# Shaping a minibinder against diphthine--ammonia ligase

The target is diphthine--ammonia ligase, the enzyme that completes diphthamide, a modified histidine on elongation factor 2.

Target sequence, which may cover just one domain: MSLAGVPALASWSGGKDSCLALWRAVRAGVKPVALLTMLDEGGERSRSHGVRPEVLALQAEALGLPQRLGRASWSGYREVFVAQLRAAAADGCQAAVFGDIDLDAHREWEEQVCAEAGLQAILPLWQEARAELAREFVAAGFVARIVMVNTKLIDEKWLGRVFDAALIDEMLAEGVDPCGEAGEFHTLVVDGPLFNKPLSLRDGDVAKLGEYRALDLLPA

Starting minibinder, 64 residues long: MMTRNERIKEAIEQAIEAHDRGDDEEVIEILVDNGADPVLIDYIFWKLEHNLEALERLAESFAR

Folding the sequences together gives this model.
């Protein structure tokens, strides 16, 4: 059955995978109705990537989509997520789009919470080769920045760099996995085909979060 | 020296022991400290309550 015209919520990390998943869904005819992001209990940062909600709001504005934010403790995460899905279903939403690629636990969880809310889970990137997805992202014209680096896995010099074809080549030349499959880094998308305009951001401080280093990106 | 996947595998094993002691706060701390994302943490809690065999298979999927 075609996905054309299906209204969907997009689970939104702000990074390349959730963005590419949304891109593929839109090209298949899905009608995104909002971006959903889960924040920490204090509402200060996203749970998945540590991104400030005001930066995620700039992405939502550039995409022309409403932003939905859920705030949760670790133990309350599922309940808040399901409540967001149910609110969207009550407004006519029929599906939710997720950027997960190959961890069965993620897919099973997403299918189950969507089923609880009467929604279809859509995983456009499921079981695709991660390296090919990274190249598709860049080839499609998206621009992202590396905003988090795991210093046990890769050098922190990559932090803040633009995730483009040249960066992919540099990483490969140094033996670094440019796909970040082991959690080596996270990205924030700042421009691309879905965007009405590039984000206007400025660099803040670099934070130490255990083994991670995070570049704080702020509205300009 | 441990990879994220190796840490997560060990964290799941430790989480099972903590859950057996009735200490769900420790389960969360173990998983967060070892790099589990929020979806994975909730999935693990769900399986601790309902399907330990699925959780053991999940831990083995991180084996390397």
């Amino acid at each position: 059955m075609s996905l054309a015209g299906v209204p969907a919520l997009a689970s939104w990390s702000g990074g390349k995978d959730s963005c590419l998943a949304l891109w593929r869904a839109v090209r298949a005819g899905v009608k995104p109705v909002a971006l959903l992001t889960m924040l920490d209990e204090g509402g200060e940062r996203s749970r998945s990537h540590g991104v400030r909600p005001e930066v995620l709001a700039l992405q939502a504005e550039a995409l022309g989509l409403p932003q939905r934010l859920g705030r949760a403790s670790w133990s309350g995460y599922r309940e808040v997520f399901v409540a967001q899905l149910r609110a969207a279903a009550a407004d006519g939403c029929q599906a939710a789009v997720f950027g997960d690629i190959d961890l069965d636990a993620h897919r099973e969880w997403e299918e189950q919470v969507c089923a609880e809310a009467g929604l279809q889970a859509i995983l456009p990137l499921w079981q695709e080769a991660r390296a090919e997805l990274a190249r598709e992202f860049v080839a499609a014209g998206f621009v992202a920045r590396i905003v988090m680096v795991n210093t046990k896995l890769i050098d922190e010099k990559w932090l803040g760099r633009v995730f483009d074809a040249a960066l992919i080549d540099e990483m490969l030349a140094e033996g670094v996995d440019p796909c970040g499959e082991a959690g080596e880094f996270h990205t924030l998308v700042v421009d691309g085909p879905l965007f009405n305009k590039p984000l206007s951001l400025r660099d803040g401080d670099v934070a130490k979060l255990g083994e991670y280093r995070a570049l704080d990106l702020l509205p300009a | 020296m441990m990879t994220r996947n190796e840490r997560i595998k060990e964290a799941i094993e430790q989480a099972i022991e903590a859950h057996d002691r009735g200490d769900d706060e420790e389960v969360i701390e173990i998983l967060v400290d070892n790099g589990a994302d929020p979806v994975l943490i909730d999935y693990i809690f769900w399986k601790l309550e309902h399907n330990l065999e699925a959780l053991e298979r999940l831990a083995e999927s991180f084996a390397r």

The site on the target combines helices and loops. The helices present aromatic side chains (W74, Y77, H106 and W109) alongside charged R78 and E108. Loops and strands add L103, N150, K152, L153, A182, Y212 and several acidic residues, including D177, E184 and E211.

All structures and outcomes here are computed, with each design judged at its predicted interface rather than measured. Each variant makes one change to the binder and is compared with the baseline, the best design up to that point.

## Helix 3 and the loop beyond it

What does Y43W, a larger aromatic ring in helix 3, do?

Prediction: Y43W is disfavored by the calculation. The binder's tyrosine lies against target A105, E108 and W109 and hydrogen-bonds to E108. With tryptophan, the binder cannot be placed reliably, so there are no new contacts to compare. The bulkier ring may fit poorly, and it lacks the tyrosine's hydroxyl.

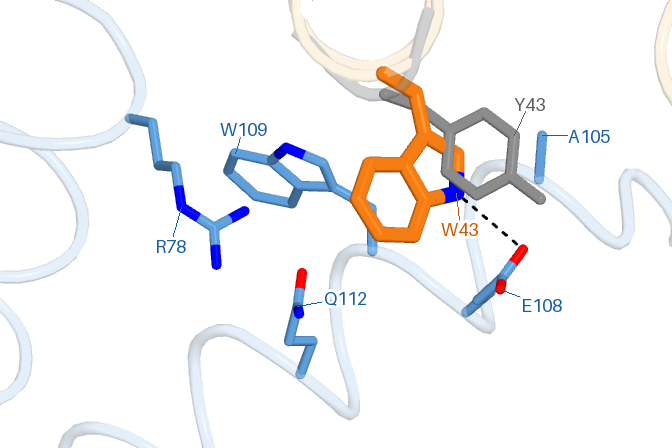
Y43W near target R78, A105, E108, W109 and Q112, with the old side chain in gray, the new one in orange and target residues in blue. These views use one predicted model apiece and draw its polar contacts as dashes; a bond that most other predictions lack is treated as absent in the text.

How does P38W, at the start of helix 3, fare?

Prediction: The P38W variant is predicted to bind worse. The binder's proline nestles against target R47, W74 and Y77, whereas the variant yields no dependable arrangement of the complex. A spot that suits a compact ring probably has too little room for tryptophan.

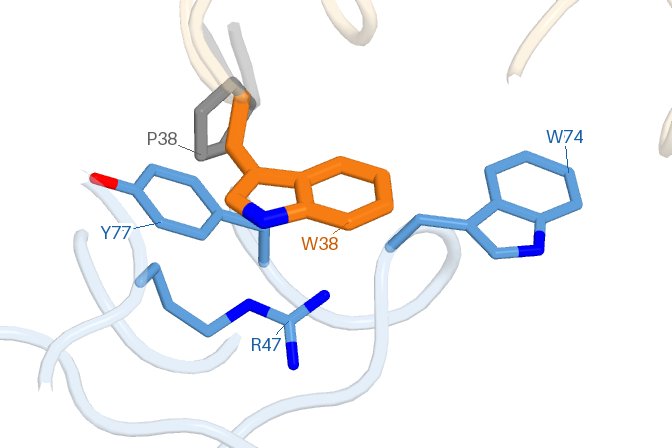
P38W beside target R47, W74 and Y77.

What about N51D, in the loop after helix 3?

Prediction: N51D is favored by the calculation and becomes part of the baseline. Neither asparagine nor aspartate keeps a lasting contact with the target, so the contacts do not explain the gain from this added negative charge.

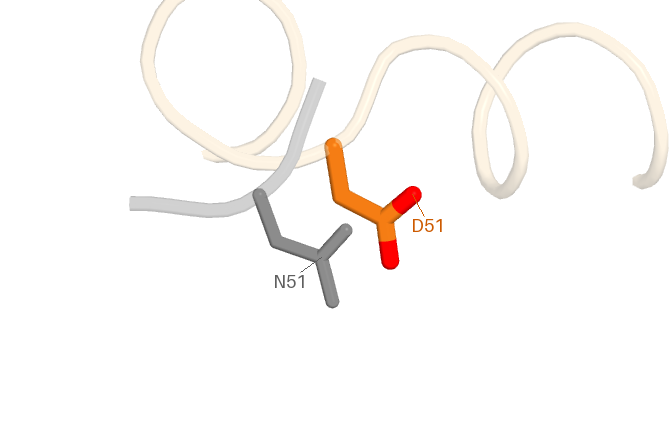
N51D, with no target residue near enough to draw.

What happens with P38A, which puts alanine at the start of helix 3?

Prediction: P38A leaves predicted binding about the same, and the baseline keeps proline. Alanine still meets target W74 and Y77, though it no longer reaches R47. Taken with P38W, this suggests that small size matters more here than the proline ring itself.

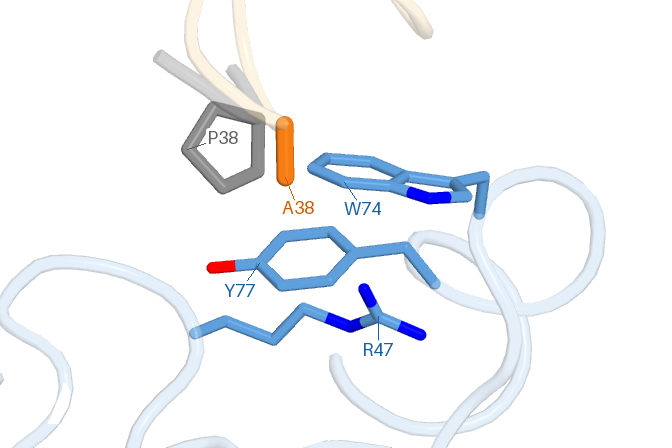
P38A beside target R47, W74 and Y77.

## Helices 1, 2 and 4

How does the design respond to I8W in helix 1?

Prediction: With I8W the design is predicted to bind better, and the change is carried forward alongside N51D. Position 8 has no consistent contact with the target before or after, but the interface adjusts elsewhere. Backbone hydrogen bonds appear between binder V32 and target Y212, and between binder D33 and target N150. Binder R7 also stops sitting close to the similarly charged target K152.

There are apparent costs: binder D33 comes near the negative target E211, binder D42 loses its salt bridge to target R78, and binder L58 eases off target A105. The benefit seems to be indirect, perhaps arising from the new hydrogen bonds.

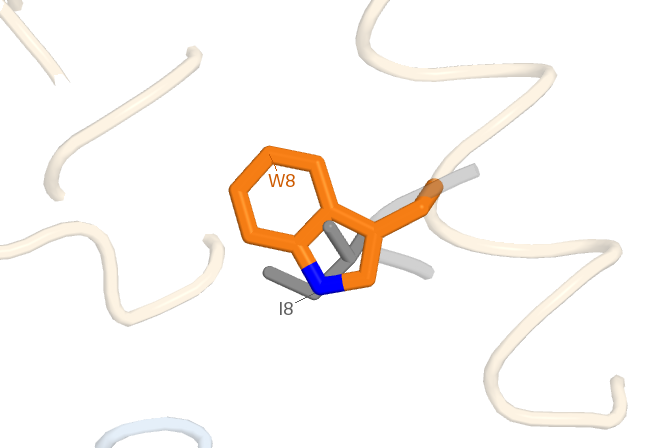
I8W, with no target residue within drawing range.

Does E53D, a shorter acid in helix 4, matter?

Prediction: E53D makes little difference to the calculation and is not kept. The charge is preserved, and neither side chain engages the target in a sustained way.

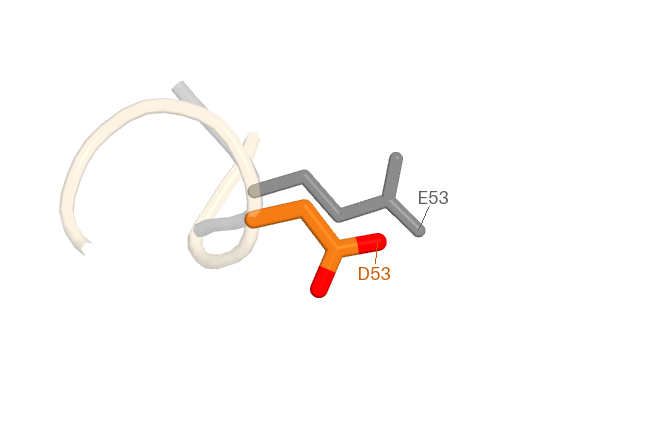
E53D, with no target residue close enough to show.

What comes of D33L, which removes a charge from helix 2?

Prediction: D33L comes out about level with the baseline, so aspartate stays. Leucine removes the like-charge pairing with target E211 and rests against both E211 and K152. The hydrogen bond to target N150 survives, as is plausible for a bond made through the backbone. That bond may count for more than the side chain does.

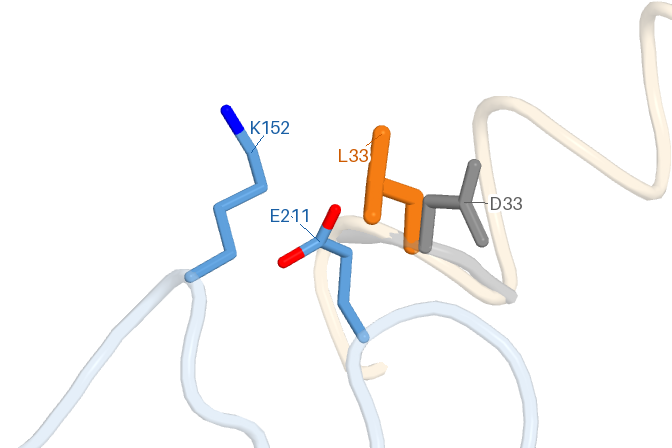
D33L next to target K152 and E211.

And I28M, earlier in helix 2?

Prediction: The I28M variant is predicted to bind about as well as the baseline and is set aside. Both side chains lean on target W74, whose broad ring seems to accept either a branched or a flexible nonpolar partner. Elsewhere, binder F62 loses contact with target A182 at no evident net cost.

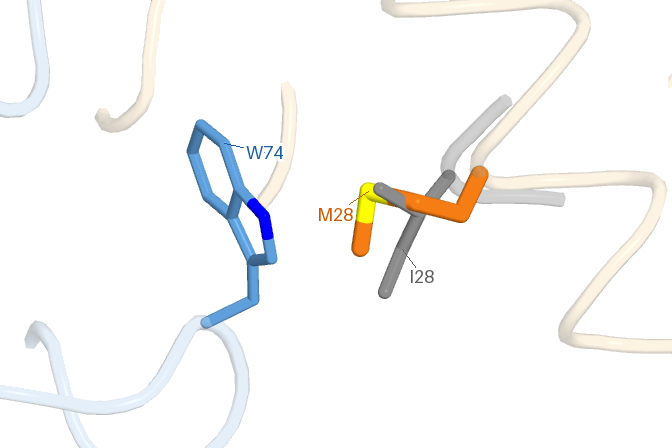
I28M against target W74.

What is the effect of R7W in helix 1?

Prediction: The calculation disfavors R7W, and arginine remains. Both residues contact target L153, and the variant even restores the salt bridge between binder D42 and target R78. These contacts offer no clear reason for the decline.

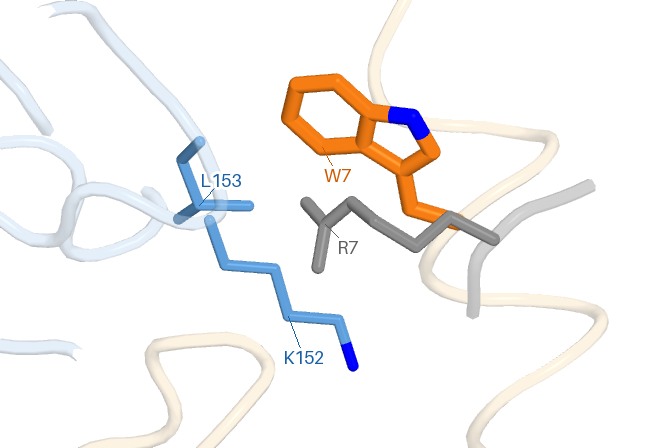
R7W near target K152 and L153.

How does L58V, in helix 4, compare?

Prediction: Predicted binding is essentially unchanged by L58V, which is not adopted. In this baseline the leucine only grazes target A105, and the shorter valine has no regular partner on the target. There was probably little to lose.

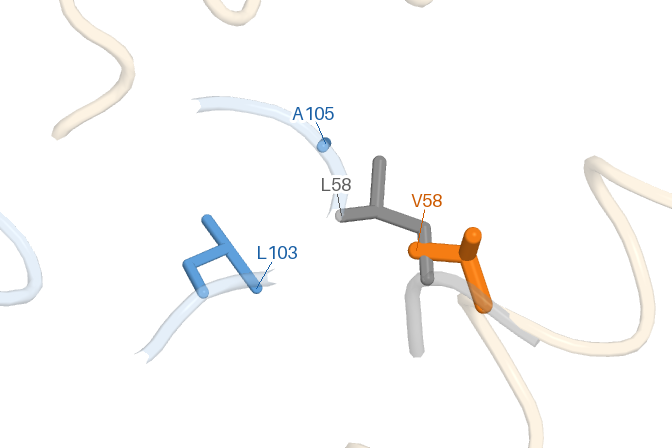
L58V near target L103 and A105.

What does N5E, an added acid in helix 1, bring?

Prediction: The N5E variant is predicted to bind better, so the change joins I8W and N51D in the baseline. Neither residue at position 5 holds a contact with the target. Its binder neighbor R4, however, gains a salt bridge to target D177. The glutamate may help orient that arginine toward the target's acidic loops.

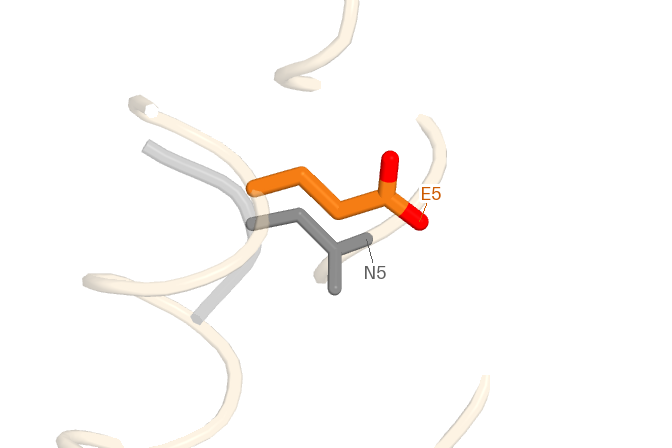
N5E, with no target residue near enough to appear.

## The loop between helices 2 and 3

What happens when G35M gives this loop position a side chain?

Prediction: With G35M the design is predicted to bind far worse, and glycine is retained. The glycine lightly brushes target N150, L153, A182, G183 and Y212. With methionine, the binder moves to a different placement and position 35 loses its footing on the target. Binder R4 gives up its salt bridges to target D177 and E184, and binder R7 leaves target L153. A regained salt bridge from binder D42 to target R78 does not make up the difference.

Glycine probably lets the loop approach more closely than a long side chain allows, and it may also permit a backbone turn that other residues adopt poorly.

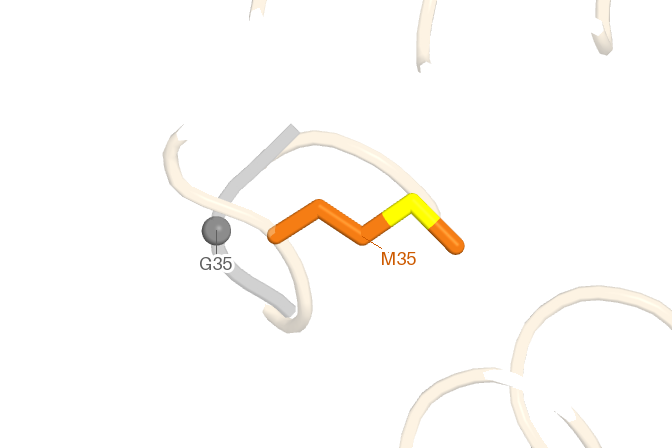
G35M, with the old binder overlaid on the variant's pose and no target residue close enough to draw.

How does D37S, in the same loop, turn out?

Prediction: D37S is roughly neutral in the calculation, and the baseline stands. Serine keeps the hydrogen bond to target H106 and avoids placing a negative charge by target D100, but loses aspartate's snug contact with H106. These effects may cancel, or the shared hydrogen bond may be what matters.

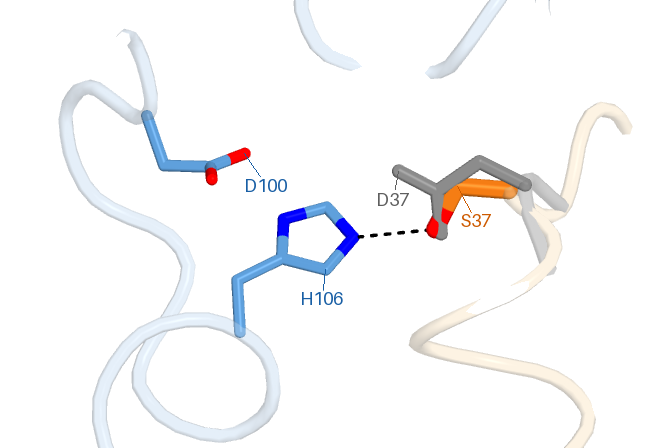
D37S beside target D100 and H106.

## Polar contacts along helices 2 and 3

What follows from D42L, a nonpolar replacement in helix 3?

Prediction: D42L is disfavored by the calculation and dropped. Aspartate sits against target R78 and W109 and hydrogen-bonds to W109. Leucine touches target Y77 and W109, but its side chain cannot accept a hydrogen bond. Although binder K47 gains a salt bridge to target E108, the site appears to prefer a polar partner beside its tryptophan and positively charged arginine.

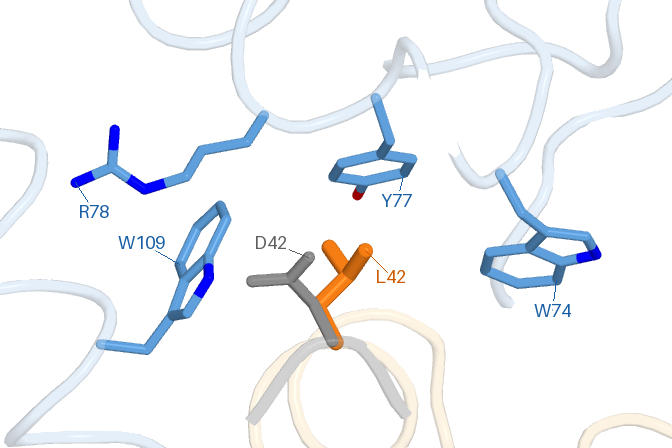
D42L among target W74, Y77, R78 and W109.

How does D33L behave on a baseline that includes N5E?

Prediction: Once again, D33L leaves predicted binding about where it was and is not kept. Leucine contacts target K152 and E211 and preserves the backbone hydrogen bond to target N150. Removing the charge next to E211 brings no clear benefit in either background.

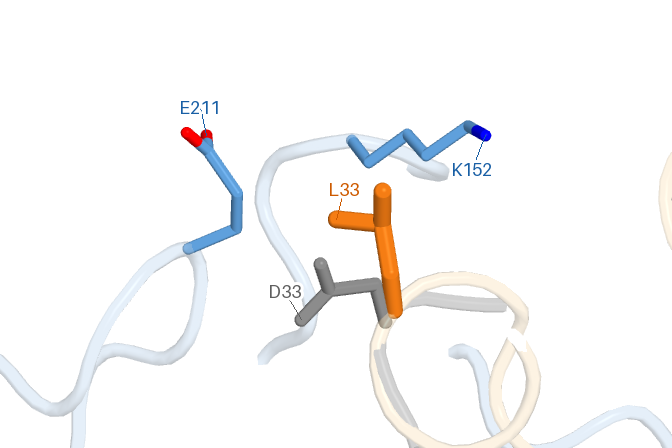
D33L with target K152 and E211.

What about D33E, a longer acid at that position?

Prediction: The calculation rates D33E about equal to the baseline, which keeps aspartate. Glutamate no longer sits against target E211, and binder K47 forms a salt bridge with target E108. The backbone hydrogen bond to target N150 persists with aspartate, leucine and glutamate alike, which may explain the tolerance here.

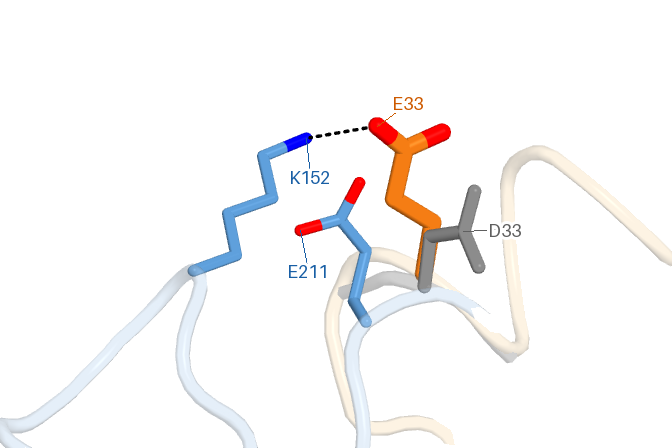
D33E with target K152 and E211.

What does Y43H, a smaller ring in helix 3, do?

Prediction: The Y43H variant is predicted to bind worse, so tyrosine stays. Histidine keeps the contacts with target A105 and E108 but loses the hydrogen bond to E108. Since tryptophan is also disfavored, an aromatic ring alone seems insufficient, and tyrosine's reach and hydroxyl probably both contribute.

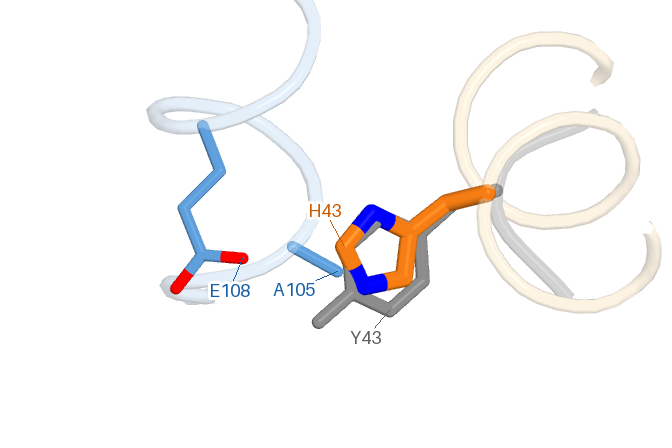
Y43H beside target A105 and E108.

## The interface as a whole

The best design combines N5E, I8W and N51D. It is predicted to bind far better than the starting design, and its interface is modelled with confidence.

Its sequence: MMTREERWKEAIEQAIEAHDRGDDEEVIEILVDNGADPVLIDYIFWKLEHDLEALERLAESFAR

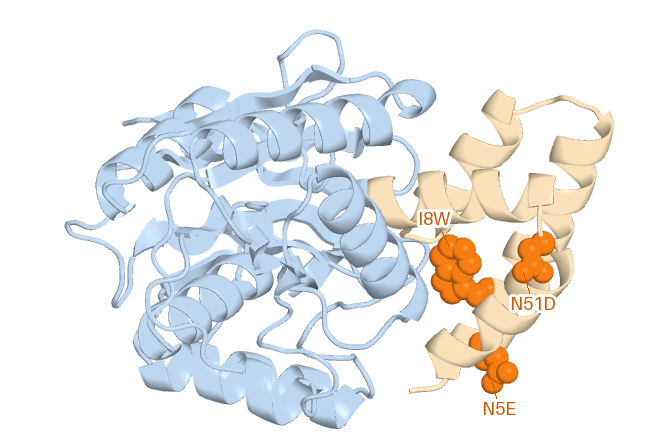
The whole final complex, with the target in pale blue, the binder in pale orange and the side chains changed by N5E, I8W and N51D as orange spheres.

What does this target want from a binder?

The predictions favor nonpolar contact with the target's aromatic residues. Binder I28, V32, P38 and I41 gather around target W74, while binder V39 meets target H106 and W109. Methionine is tolerated at binder position 28, and alanine at 38.

Around these, the favored design supplies polar partners. Binder D37 hydrogen-bonds to target H106 (serine also serves), binder D42 to target W109, and binder Y43 to target E108. Binder positions 32 and 33 make backbone hydrogen bonds to target Y212 and N150, with little preference among the side chains tried at 33. Near the chain's ends, binder R4 pairs with target D177 and E184, binder R64 pairs with target D102, and binder F62 covers target L103 and A182, though no variant changes these positions.

Within the binder, the predictions also favor E5, W8 and D51, none of which steadily touches the target. They disfavor bulk at 38 and especially in place of G35, leucine at 42, tryptophan at 7, and either tryptophan or histidine in place of Y43.